The starting design is an antibody Fv that lies across helices and a neighbouring strand of its target, a response regulatory domain-containing protein.

Target sequence: MVGSRPMEILLVDDSRGDARLVKEALREEAPLDTLHHVIDGVEAMAFLHRNGAYADKPRPDIVLLDLNMPKMDGREVLRAIKSDPSLKTIPVVTLTTSTQREDVDYCYSTGVNAFISKPVNLDDFIHTVRQFKQFWLSVATLPHPHAA

Starting design: VH: EVQLQESGPSLVKPSQTLSLTCSVTGDSVKVWYWSWIRKFPGNKLEYMGYIGEFGRTDYHPSLKSRISITRDTSKNQYYLQLNSVTTEDTATYYCASDDSGVWGAGTTVTVSS VL: DIVLTQSPATLSVTPGDSVSLSCRASQSVSIHLHWYQQKSHESPRLLIKYLSYSVSGIPSRFSGSGSGTDFTLSINSVETEDFGMYFCQQSLEDILTFGGGTKLEIK

The two are predicted to dock like this:
């Protein structure tokens, strides 16, 4: 069995600029994968529960999560995902401006699968997203979307 | 590869509604962000707004009262509607993929009586 | 809104010259600055993304540099096909903005 199948990635980040950069970093490394972008936790939970405008959207194979967002922030999203039996098997990886030790400790105690801080440098940002893709989308075996 | 093509009228009378269609091939309008941009005489570019994959739109502040961007995912098309046009809306209109930097060929619209 | 100011408005050169086009942002756009070329009767073409990343298929004579608020597009040894309009564009905000453009023309 080949471990590489088209993947559905949900990016939760209030910055369209950073979302474009993530998509750019994945463009040549992950041409078969789909990056979906929502701008806050309210949209993220609607996407995950397939409510309203999201009713026809796929279950994500993995969530990339910024912590600092308006309305419902990423810490609340992480808790909501990991406390919901229907969602908790979805891997969640932070990609966040936060470098606070409290955030790292909180996220791991809540069940985050990895904590990545956004590099400020362009080359490092691109490299970090490509390392994320290589491990989570090529090396790791993720749950099938229907198995939840 | 992604290709975009604008279509619609080349002449619109003042006070009427300008309606344009963007037909997309090589990618799906139901995923990611799709935008409209216009170029005025004198080479000024203005980003008019976008539609995202869940239907969320945002528009240039000067256009919010009279612009609408919509889509039809079954036709793989998205649309621009600009109400109450004036001669100042004379421009070349482009649709564009927000992530790939690919633009359509553009369609020139003249607003004149 | 972030205002991008390009200078000069017009740059007249002879093929073979090397030139630099300037773009200044009213506030920091971090790495979210891009350059487009538009030749007569064509749609804009993305040349450089994220300050200095060349788009596939763009000649190596085009390069970008800068940081924060001050950015430069450099063309090493201008060719006749390079004449046209050049725009910088920021993608930090939801509503994108473009510079006023620099016209590169034959001297």

Binder residues carry H: or L: for the heavy or light chain, target residues have no prefix, and numbering is sequential along each chain. The heavy chain covers the strand around H37 and offers acidic side chains to R16, R20, K23 and R27. The light chain rests against L21, L122 and I126.

All structures and binding effects here are computed, not measured. Each variant is compared with the parent, the best design up to that point.

## H:W32L

What's the likely effect of H:W32L? Likely a large loss in binding. In CDR-H1, the tryptophan spans A19 and K23 on a helix and L35 and H37 on the strand. The leucine variant cannot be placed reliably, perhaps because its smaller side chain cannot bridge the two.

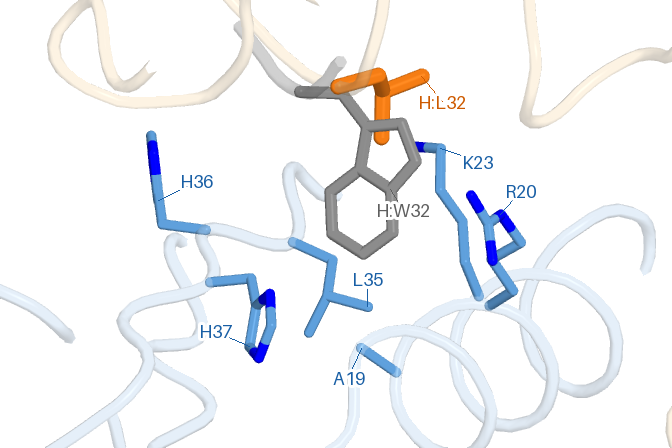
H:W32L laid onto the parent's pose near A19, K23, L35 and H37, with the old side chain gray, the new one orange and target residues blue. Throughout, dashed lines are the polar contacts of just the one model drawn; the text counts only contacts that most of the models share.

## H:Y33F

Is H:Y33F beneficial, detrimental or neutral? It is predicted to be detrimental. This CDR-H1 tyrosine lies against R16 and H37 and hydrogen-bonds to the latter. Phenylalanine keeps only the R16 contact, suggesting that the hydroxyl secures the ring to the strand.

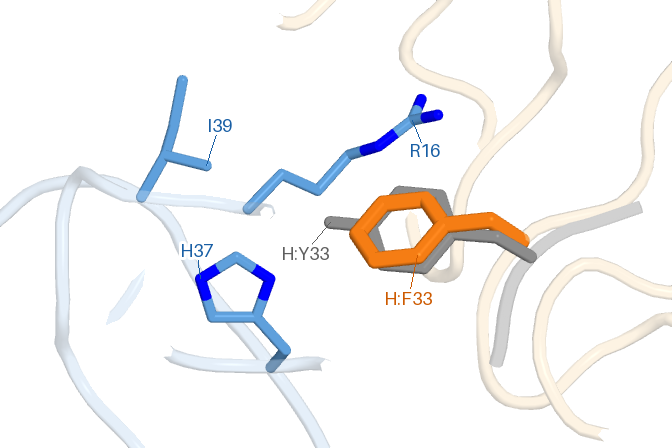
H:Y33F beside R16, H37 and I39.

## H:Y33R

Would H:Y33R make a stronger or weaker binder? A much weaker one, by prediction, with no dependable binding pose. Arginine can donate hydrogen bonds, but it gives up the aromatic ring and probably brings positive charge too near R16.

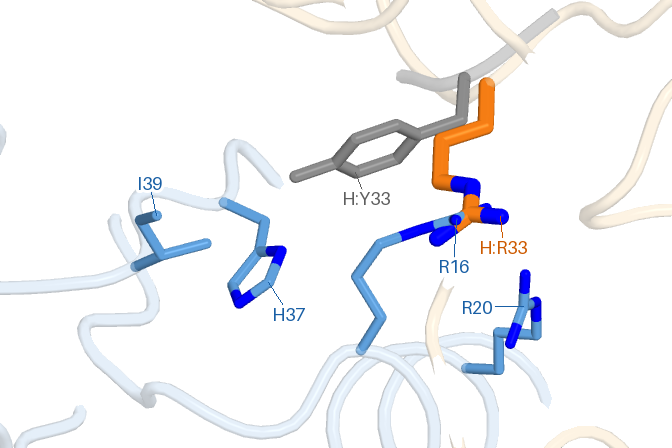
H:Y33R laid onto the parent's pose near R16, R20 and H37.

## L:Y50R and L:Y53L

Imagine the parent with L:Y50R and L:Y53L: how would its affinity compare? Its predicted affinity is far lower. Both CDR-L2 positions keep their nonpolar contacts, but L:R50 loses the hydrogen bond to the L21 backbone and sits near the like-charged R20, while L:L53 loses the bond to D123. Either substitution could be responsible.

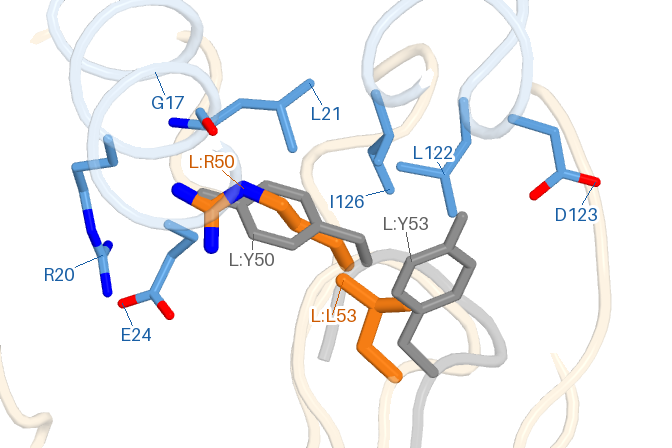
L:Y50R and L:Y53L among R20, L21, L122, D123 and I126.

## H:D98Y

What is H:D98Y likely to do? It likely causes a large loss in binding. The CDR-H3 aspartate forms salt bridges with R16 and R20, which a bulky, neutral tyrosine cannot replace. That may be why the variant finds no convincing pose.

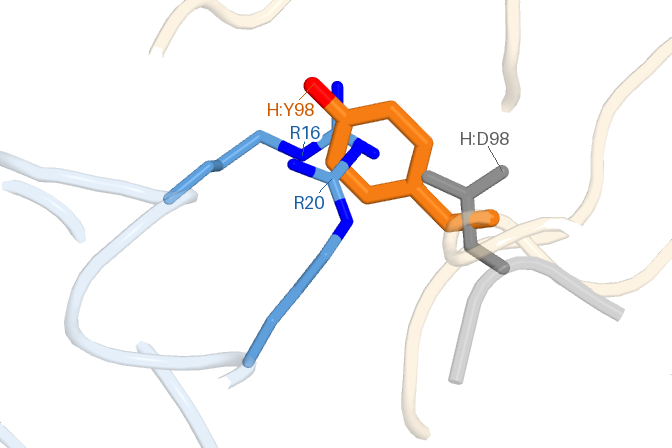
H:D98Y laid onto the parent's pose beside R16 and R20.

## H:E53Q and L:D94N

Which label fits H:E53Q with L:D94N: beneficial, detrimental or neutral? Beneficial, in the prediction, and this variant becomes the parent. In CDR-H2, H:Q53 gives up glutamate's hydrogen bond to H36 and only brushes the strand. In CDR-L3, L:N94 keeps its R16 contacts and adds hydrogen bonds to the backbone of D14 and R16. Nearby, H:Y47 gains a bond to R16, while H:K30 and H:V31 lose their target contacts. The new bonds may explain the gain, though this variant cannot separate the two substitutions.

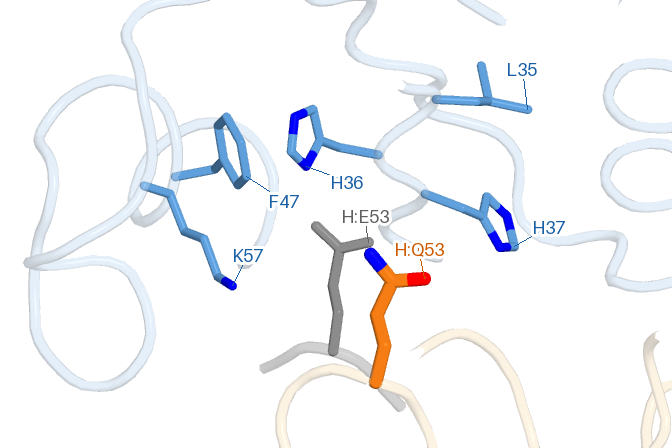
H:E53Q beside L35, H36 and H37.

## L:L96R

With L:L96R, would you call the binder stronger or weaker? Much weaker is the prediction. The parent's CDR-L3 leucine just grazes R16. Arginine makes fuller contact but sets one positive charge against another, and repulsion probably outweighs the closer fit.

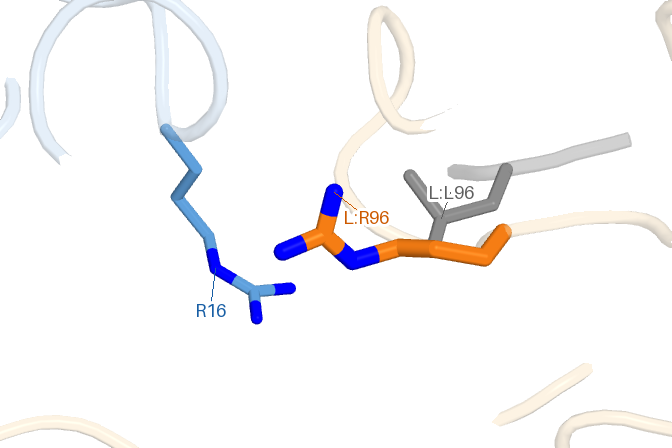
L:L96R next to R16.

## H:R56K and L:L96I

Picture a version differing only by H:R56K and L:L96I: where would its affinity stand? The computed affinity is roughly unchanged, so the parent stays. In CDR-H2, arginine touches E43 but lies near the positive K71, whereas lysine forms a salt bridge with E43. Isoleucine, like leucine, only skims R16. Both substitutions preserve side-chain character, which may be why the pair is tolerated.

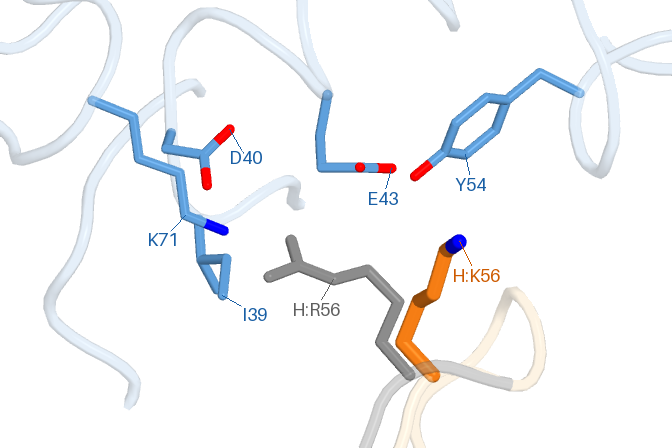
H:R56K near E43 and K71.

## H:Y33V and H:D99K

What's the likely effect of H:Y33V with H:D99K? Likely a large loss in binding, with no trustworthy pose. Valine lacks the ring and hydroxyl that meet R16 and H37. Lysine reverses the charge of a CDR-H3 aspartate that pairs with K23 and R27. Each is a plausible cause.

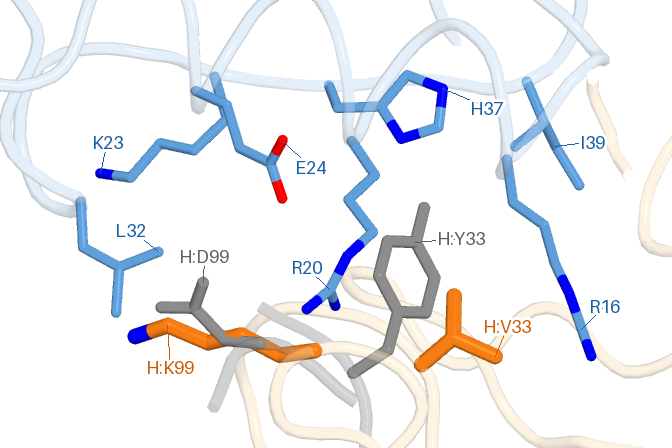
H:Y33V and H:D99K near R16, K23 and H37.

## H:F54I and L:S52G

How would you label H:F54I with L:S52G: beneficial, detrimental or neutral? Detrimental, as modelled. The CDR-H2 phenylalanine nestles against V38, F47, Y54 and K57, but isoleucine reaches only Y54. In CDR-L2, glycine loses serine's faint contact with L122. The lost aromatic packing seems the likelier cause, although neither substitution is tested alone.

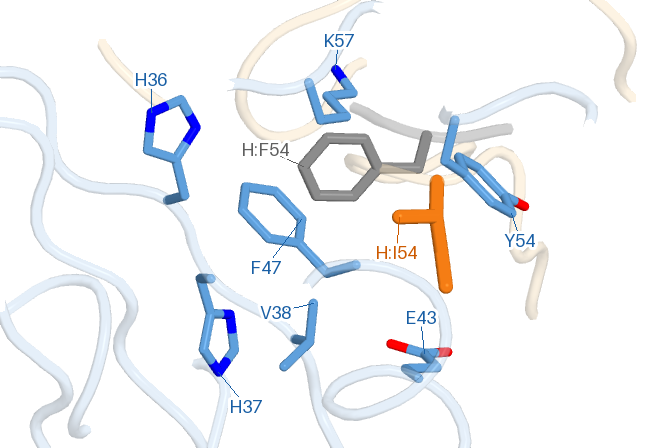
H:F54I among V38, F47, Y54 and K57.

## L:Y50V

If L:Y50V were made, would binding be stronger or weaker? It is expected to be much weaker. In this parent, the tyrosine hydrogen-bonds to the backbone of G17 and L21 and leans against R20, L21 and L122. Valine retains only the leucine contacts. It adds no charge, so losing the tyrosine's reach and hydrogen bonds appears costly in itself.

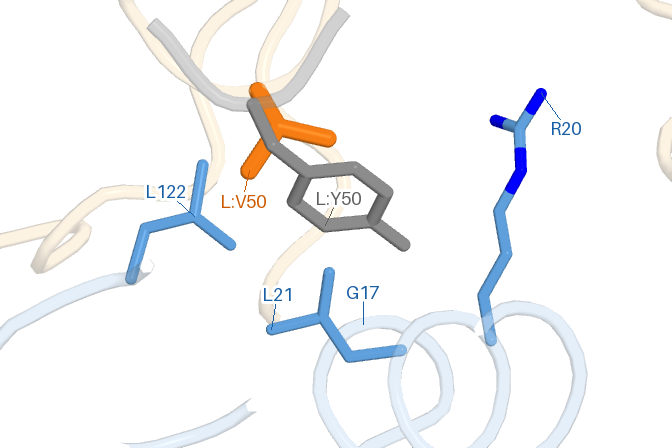
L:Y50V beside G17, R20, L21 and L122.

## L:I31F

Suppose the only change is L:I31F: how does affinity compare? Predicted affinity is higher, and the substitution is carried forward. The CDR-L1 isoleucine touches L21, N121 and L122. Phenylalanine keeps these and extends to V120 and F125, apparently filling more of a largely hydrophobic patch.

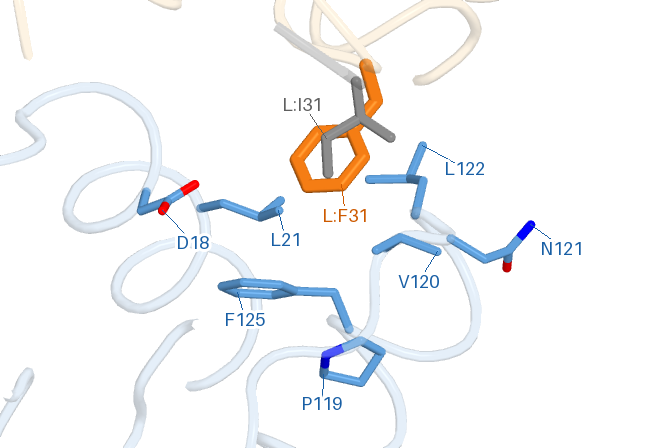
L:I31F among L21, V120, N121, L122 and F125.

## L:N94D

What is the likely result of L:N94D? Likely a loss in binding. Restoring aspartate creates a salt bridge with R16, and H:D98 gains one with R20. However, asparagine's hydrogen bonds to the D14 and R16 backbone disappear, as does the bond from H:Y47 to R16. Asparagine's amide can donate to backbone carbonyls, as a carboxylate cannot, and that seems worth more here than charge pairing. This supports a role for L:D94N in the earlier gain.

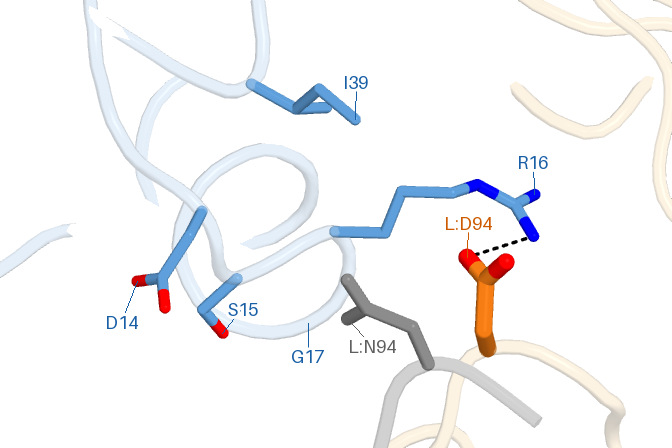
L:N94D beside D14, S15 and R16.

## L:Y50M

Would you class L:Y50M as beneficial, detrimental or neutral? Strongly detrimental, by prediction. Methionine touches only L21 and makes neither backbone hydrogen bond, and L:F31 slips away from V120. Arginine, valine and methionine all lose the backbone bonding here, which points to a need for tyrosine's hydroxyl held on a rigid ring.

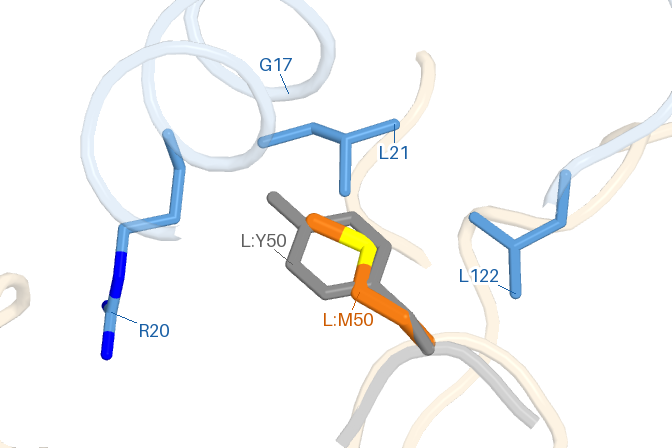
L:Y50M beside G17, R20, L21 and L122.

## H:V31S

Does H:V31S give a stronger or weaker binder? A stronger one, as computed, and it becomes the parent. Neither valine nor serine keeps a steady hold on the target from this CDR-H1 position, so direct contacts do not explain the gain. Elsewhere, H:Q53 gains a hydrogen bond to the L35 backbone and H:F54 reaches H36, hinting that the neighbouring loop settles differently.

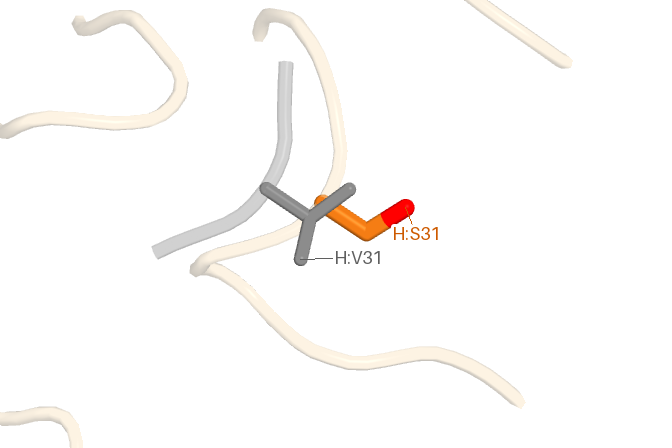
H:V31S, with no target residue close enough to be drawn.

## What the predictions favor

The best design carries H:V31S, H:E53Q, L:I31F and L:D94N. It is predicted to bind far better than the starting design, and its interface is modelled with confidence.

Final design: VH: EVQLQESGPSLVKPSQTLSLTCSVTGDSVKSWYWSWIRKFPGNKLEYMGYIGQFGRTDYHPSLKSRISITRDTSKNQYYLQLNSVTTEDTATYYCASDDSGVWGAGTTVTVSS VL: DIVLTQSPATLSVTPGDSVSLSCRASQSVSFHLHWYQQKSHESPRLLIKYLSYSVSGIPSRFSGSGSGTDFTLSINSVETEDFGMYFCQQSLENILTFGGGTKLEIK

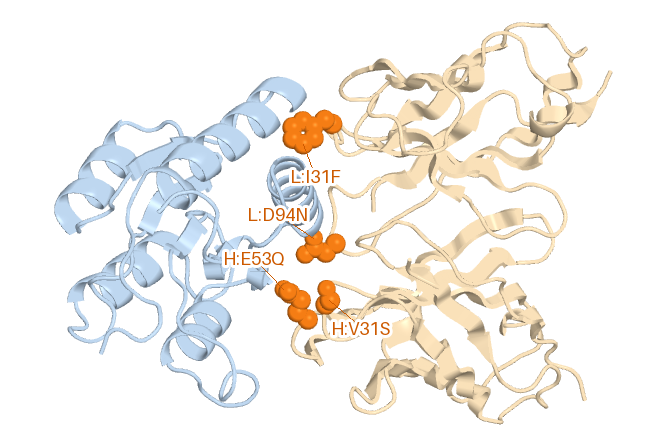
The whole final complex, with the target pale blue, the binder pale orange and side chains that differ from the start as orange spheres.

The predictions favor large aromatic side chains at H:W32, between helix and strand, at L:F31, against L21 and F125, and probably at H:F54, near F47. They favor tyrosine where a ring must also hydrogen-bond: H:Y33 to H37, and L:Y50 to the G17 and L21 backbone.

The basic stretch from R16 to R27 appears to suit aspartates at H:D98 and H:D99, though the latter is changed only in a pair. At L:N94, a neutral amide that bonds to the target's backbone is preferred even over a salt bridge. A small polar residue suits H:S31, while position 56 of the heavy chain seems to accept either arginine or lysine opposite E43.

The changes to avoid are shrinking the aromatic anchors, removing those tyrosine hydroxyls and placing positive charge beside R16 or R20.